A phenylalanine, the only aromatic residue at the site, sits on a helix near the start of the target, a DNA-binding MarR family transcriptional regulator from Thermomonosporaceae. Further along, the surface is rich in arginine and threonine. All structures and binding outcomes here are computer predictions, not measurements.

Target: MDDLPEAAVRAFEGATGLAQRMRAERPRDGTTLSMISALSHLDREGAMTAGRLAALQRAKPQTLTRTLARLEERGWIERGSTDADRRQVLIRLTERGGNRLYDDMRSRAVWLSRAMETLSPTEREVLRLAGTLMSELATWDDIGGDEP

Starting minibinder, 76 residues: MSKEELMERYARAVKGHKRALMEDLEDEDDPELVRSHVRDFFRRVERAVKHLGFDELLEEIRRLEDEALEAVRRRE

In silico complex, binder last:
Amino acid sequence: MDDLPEAAVRAFEGATGLAQRMRAERPRDGTTLSMISALSHLDREGAMTAGRLAALQRAKPQTLTRTLARLEERGWIERGSTDADRRQVLIRLTERGGNRLYDDMRSRAVWLSRAMETLSPTEREVLRLAGTLMSELATWDDIGGDEP
Amino acid sequence: MSKEELMERYARAVKGHKRALMEDLEDEDDPELVRSHVRDFFRRVERAVKHLGFDELLEEIRRLEDEALEAVRRRE
Repeated sequence: MDDLPEAAVRAFEGATGLAQRMRAERPRDGTTLSMISALSHLDREGAMTAGRLAALQRAKPQTLTRTLARLEERGWIERGSTDADRRQVLIRLTERGGNRLYDDMRSRAVWLSRAMETLSPTEREVLRLAGTLMSELATWDDIGGDEP
Repeated sequence: MSKEELMERYARAVKGHKRALMEDLEDEDDPELVRSHVRDFFRRVERAVKHLGFDELLEEIRRLEDEALEAVRRRE
């Protein structure tokens, strides 16, 4: 009685469908996935070098340079050195950048919260646990099977 | 649920994810970044297909990847 393939397909279906539905709630203002990802890292980990941010995104330096230019043009990040090390340029989230990130999250959270009102309290708790598990699985590294 | 039915549902979900991925990448202006995301997604799908025993989908999965990469090329 091994239901692993069916469970994997259902989880993939559900996660993909829900993510796609929540994406429809995103403002359509030209903000790219790379831009939102950069803002998120800065929000969670604070100011950092461009090199650190590129490593977190697994991005090539050229790609990050373009992403950072777009973010700076919109006033969502700023560059600066610290008094302690003027040679080190840190990138930090501005208030406007934080607001844009919040709006992205808020729109999706509002829709999801309303949709979850159609569920029972038990079903909401199951979904809460599933969200925790999905977050954990998203960081799992398939080293043994990650061969091109 | 039969294996054939599971394979069909999986393929349908992959097509949906491909569409969503391409929409998320629509405003990216670095084609190598876009290709990297596309290749990473499809490499993981292929691995899952083999692990789940859905090997009959491999040809379709590779065709979907080629379609996505061609769409990226036309954007250049």

Each variant edits the best design so far, called the baseline.

Is binding gained or reduced with L6N and G16L? Reduced, in the prediction. On the binder's first helix, L6 rests against target E6 and V9, while G16 grazes target Q20. The variant cannot be placed reliably, so we can only infer that asparagine spoils a hydrophobic contact or that leucine crowds Q20.

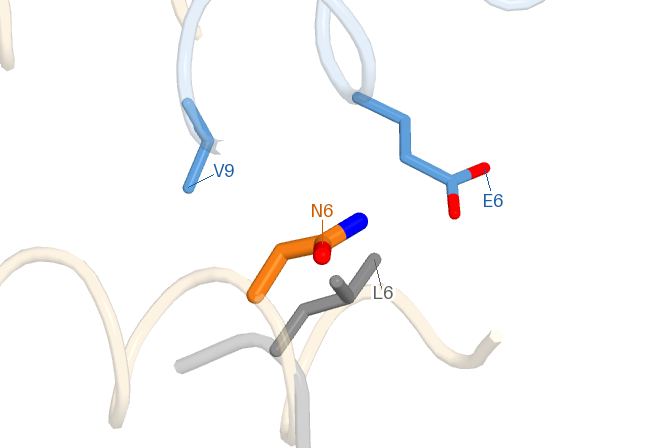
Binder edit L6N beside target E6 and V9, with the old side chain gray, the new one orange and target residues blue. In every panel, a dashed line is a polar contact in that particular model; a bond that most other predictions lack is treated as absent in the text.

Do D24V, D27K and D30N sacrifice binding strength? Yes, predicted strength falls. Binder D24, on the first helix, forms salt bridges with target R23 and R26. In the following loop, D27 lies near target R70 and D30 hydrogen-bonds to target T63. The new arrangement is uncertain, but removing three acids plausibly suits this arginine-rich surface poorly.

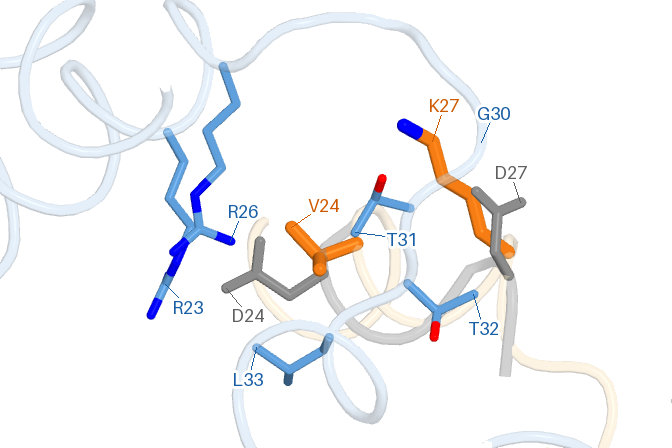
Binder edits D24V and D27K near target R23, R26 and T32.

Would M1K, E28K, L33S and R47Q make a stronger or weaker binder? Far weaker, as modelled, with no dependable pose. Binder M1 and R47 hardly reach the target, but loop residue E28 hydrogen-bonds to target T32 and S34, and binder L33, on the second helix, lies against target T63. Disturbing those two is the likelier cause.

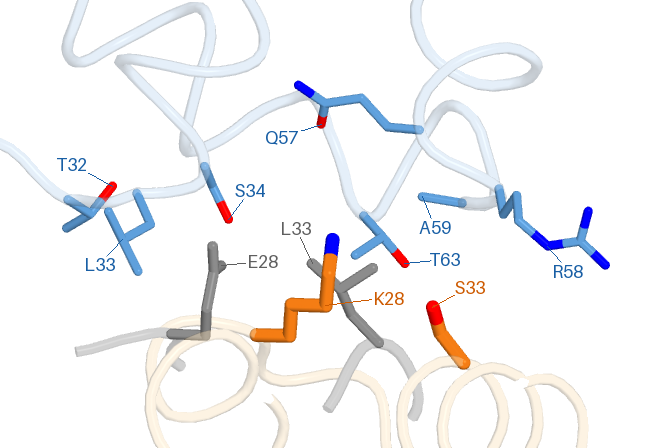
Binder edits E28K and L33S near target T32, S34 and T63.

Is binding gained or reduced with D27L, E28F, E32D and F54W? Predicted binding is greatly reduced. A phenylalanine side chain cannot make the hydrogen bonds of binder E28, and tryptophan may be too large where binder F54 meets target V9. Without a trustworthy pose, both explanations remain tentative.

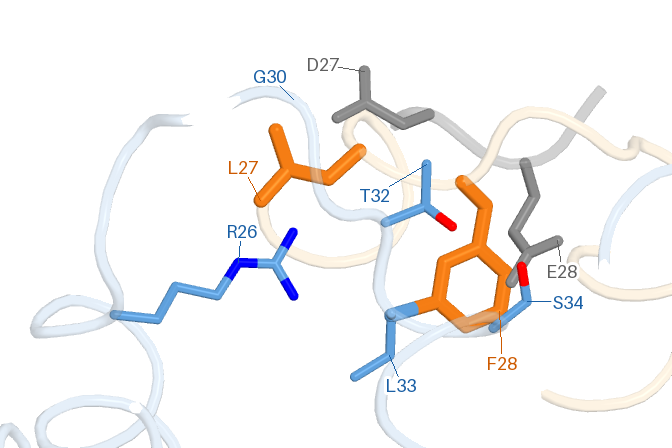
Binder edits E28F and D27L near target R26, T32 and S34.

Do H17E and D29F sacrifice binding strength? No, computed strength improves, and both enter the baseline. Binder residue 17 touches target T16 before and after. In the loop, residue 29 gives up a salt bridge with target R70 and a backbone hydrogen bond to R66, and lays its new ring against both. Arginine offers flat and aliphatic surfaces that may suit a ring, though either edit could be responsible.

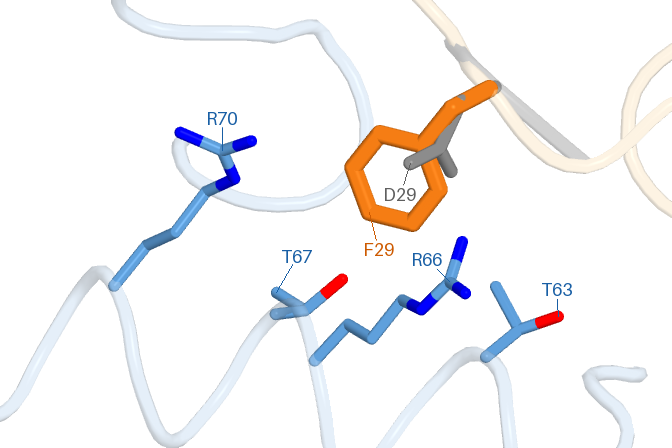
Binder edit D29F among target T63, R66, T67 and R70.

Would D27P and K50Q make a stronger or weaker binder? Neither; the prediction is comparable, and the baseline stays. Binder residue 27 only brushes target T32 in either form, and residue 50, on the second helix, has no lasting contact.

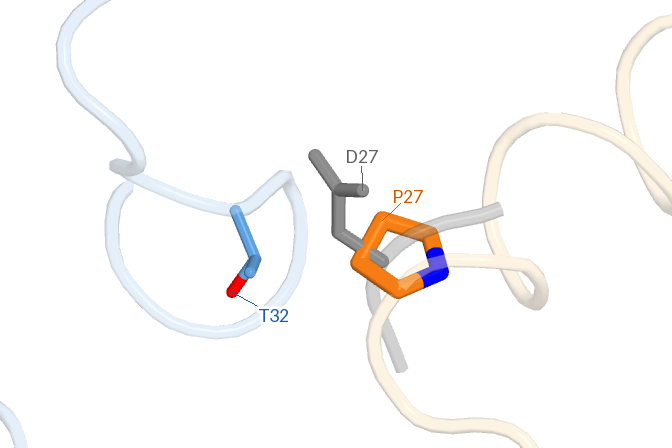
Binder edit D27P beside target T32.

Is binding gained or reduced with D24E, L33F and R47K? Gained, by the prediction, and all three carry forward. The longer E24 keeps the salt bridges to target R23 and R26 and also reaches target L33. Binder residue 33 shifts from target T63 to target L33 and S34, while K47 makes no steady contact. Better coverage of the target's leucine may explain the gain.

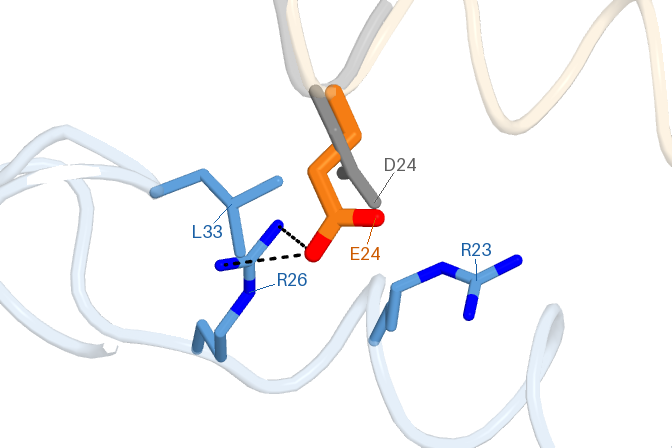
Binder edit D24E with target R23, R26 and L33.

Do S36N and A48G sacrifice binding strength? No, modelled strength improves, and this becomes the baseline. On the second helix, S36 scarcely meets target R58, whereas N36 lies against it and hydrogen-bonds to its backbone. Residue 48 stays out of contact. The amide is the plausible contributor, although contacts also shift elsewhere, including a new hydrogen bond from binder Y10 to the backbone of target V9.

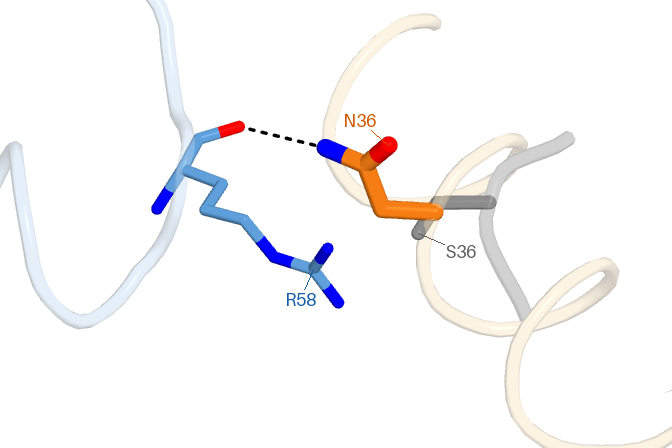
Binder edit S36N beside target R58.

Would Y10F, G16S, A20F and L21M make a stronger or weaker binder? Stronger, as predicted, and these first-helix edits join the baseline. F10 loses that hydrogen bond but stays against target V9 and F12. S16 hydrogen-bonds to target Q20, and F20 spans target Q20, R23 and A24, where alanine reaches only Q20. M21 merely skims target R23. The fuller fit around Q20 probably helps, but no edit is tested alone.

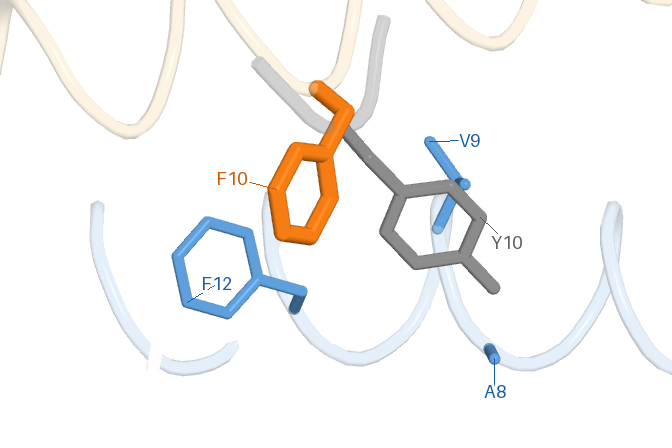
Binder edit Y10F with target A8, V9 and F12.

Is binding gained or reduced with E32D and V49A? Neither; predicted binding is about unchanged, so the baseline holds. On the second helix, E32 grazes target R58, while D32 forms a salt bridge with target K60. Residue 49 is out of contact. The new bridge brings no evident benefit, perhaps because water competes for its charges.

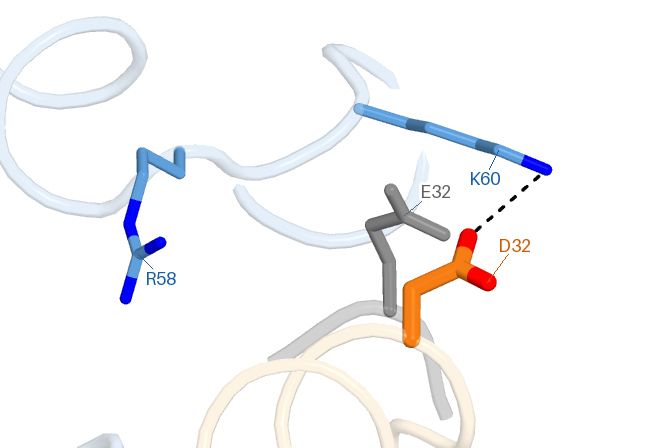
Binder edit E32D with target R58 and K60.

Do H37Q, E46R and H51N sacrifice binding strength? No, computed strength is preserved, though the edits are not kept. Binder residue 37 stays at the fringe of target L33, and the other two, also on the second helix, have no steady partner on the target.

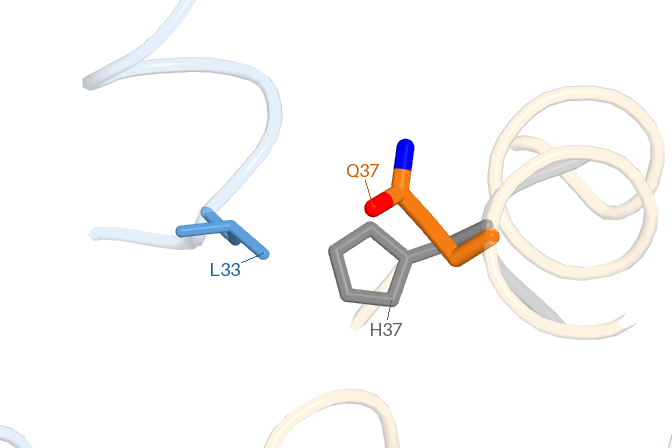
Binder edit H37Q beside target L33.

Would R9V, E28D, F29M and R43H make a stronger or weaker binder? Weaker, in the prediction. Valine at binder position 9 loses the salt bridge to target E13. M29 only skims target R66 and R70, where the ring covers both along with T67. D28 still hydrogen-bonds to target S34 and residue 43 makes no contact, so positions 9 and 29 are the main suspects.

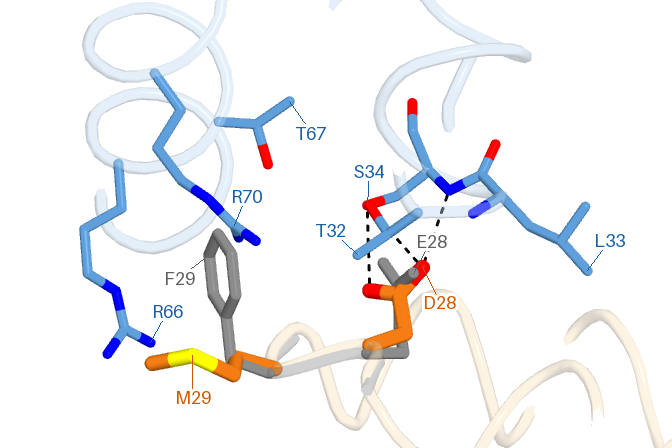
Binder edits E28D and F29M with target T32, S34, R66 and R70.

Is binding gained or reduced with E23K and E32D? Neither; modelled binding is much the same, and the baseline stands. Binder residue 23, on the first helix, has no steady contact with either charge. D32 again pairs with target K60 to no clear advantage.

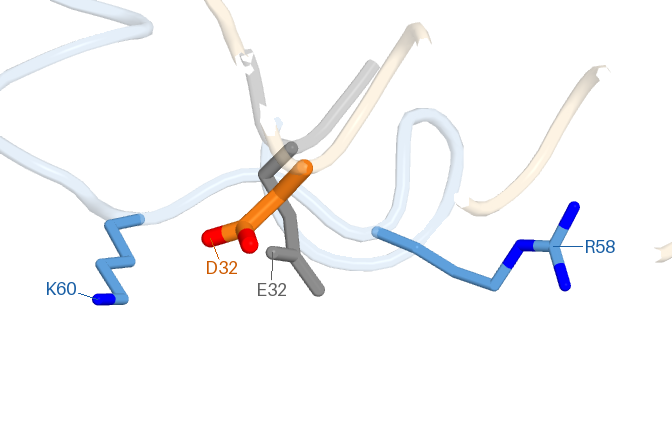
Binder edit E32D near target R58 and K60.

Do R9E, R12Q and F20I sacrifice binding strength? Yes, predicted strength drops sharply. Binder E9 puts a negative charge beside target E13, turning a salt bridge into likely repulsion. I20 keeps contact with target Q20 but loses R23 and A24. Either could account for the drop, whereas binder residue 12 stays off the interface.

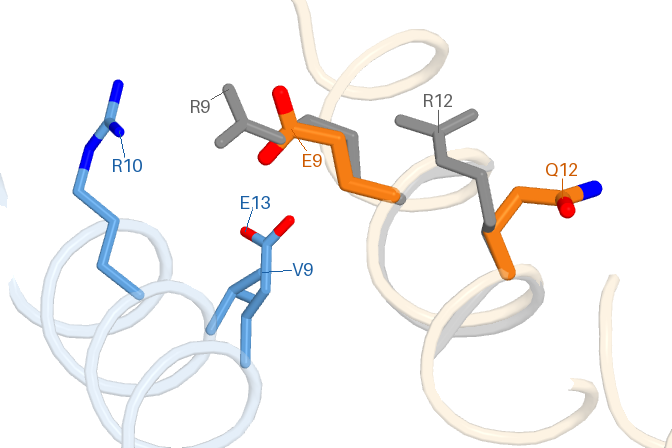
Binder edits R9E and R12Q with target V9, R10 and E13.

Would A13L, E17S, D27T and F33L make a stronger or weaker binder? Far weaker, as computed, and its placement is unreliable. Binder A13 sits against target F12 and E13, where leucine may not fit. Baseline E17 now hydrogen-bonds to target Q20 and pairs with R23, and a short, neutral serine is unlikely to substitute. F33 covers target L33, S34 and S37, while D27 is peripheral. Several losses may add up.

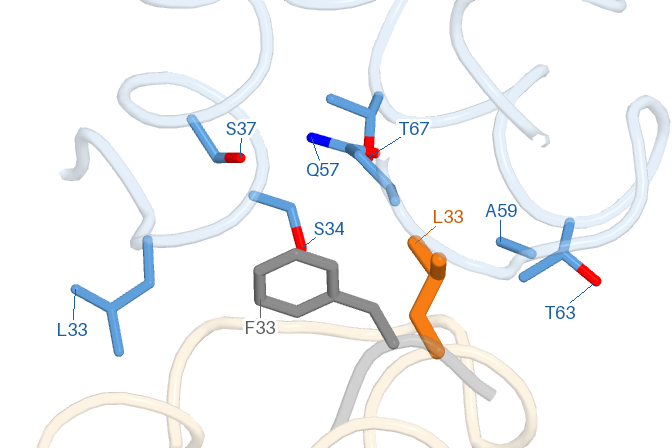
Binder edit F33L near target L33, S34, S37 and T63.

Is binding gained or reduced with R12K and E32D? Neither; expected binding is similar, and the baseline remains. Binder residue 12 keeps its charge and stays out of contact. D32 only brushes the target around R58 and K60, about as lightly as E32 meets R58.

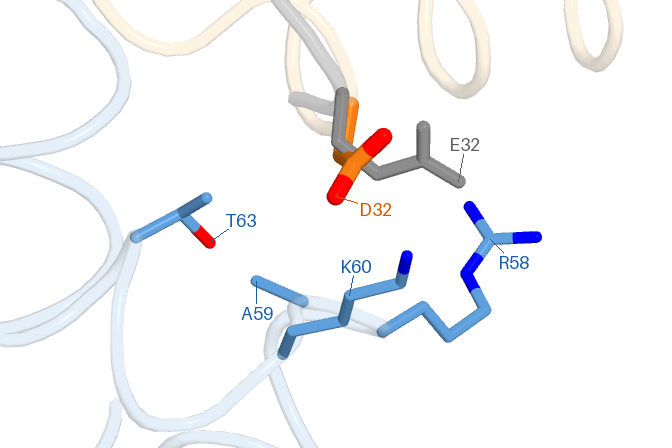
Binder edit E32D with target R58, A59, K60 and T63.

Do R9I and F33S sacrifice binding strength? Yes, a great deal in the prediction. Isoleucine cannot pair with target E13, and serine offers little of the surface that the ring sets against target L33, S34 and S37. No credible pose emerges, and the two effects cannot be separated.

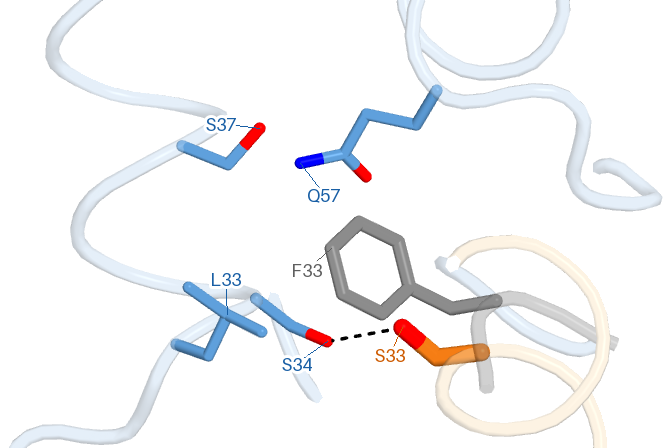
Binder edit F33S with target L33, S34, S37 and Q57.

The best design overall carries Y10F, G16S, H17E, A20F, L21M, D24E, D29F, L33F, S36N, R47K and A48G. Its interface is modelled with confidence, and it is predicted to bind far better than the start.

Final sequence: MSKEELMERFARAVKSEKRFMMEELEDEFDPEFVRNHVRDFFRRVEKGVKHLGFDELLEEIRRLEDEALEAVRRRE

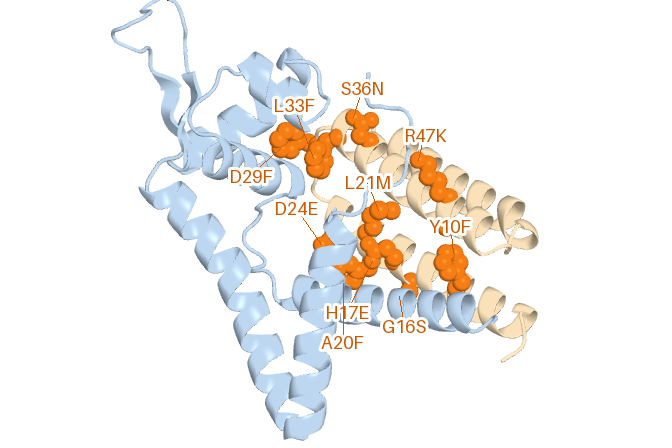
The final complex, with the target pale blue, the binder pale orange and side chains that differ from the start as orange spheres.

The predictions favor a first helix that follows the target's changing chemistry. Hydrophobic L6, F10 and V14, with a small A13, cover the patch around target V9 and F12, and a positive R9 pairs with target E13. Further along, a small polar S16 and an aromatic F20 meet target Q20, while acidic E17 and E24 face target R23, with E24 also reaching R26.

In the loop and second helix, they favor an acidic hydrogen-bond acceptor at 28 for target T32 and S34, a ring at 29 against target R66 and R70, another ring at 33 over target L33 to S37, and an amide at 36 for the backbone of target R58. Since edits come in groups, these assignments are inferences. The predictions argue against reversing the charge at binder positions 9 or 28, stripping the acid from 24, or replacing the rings at 20, 29 and 33. Edits away from the interface, or an extra salt bridge from position 32, appear to offer little.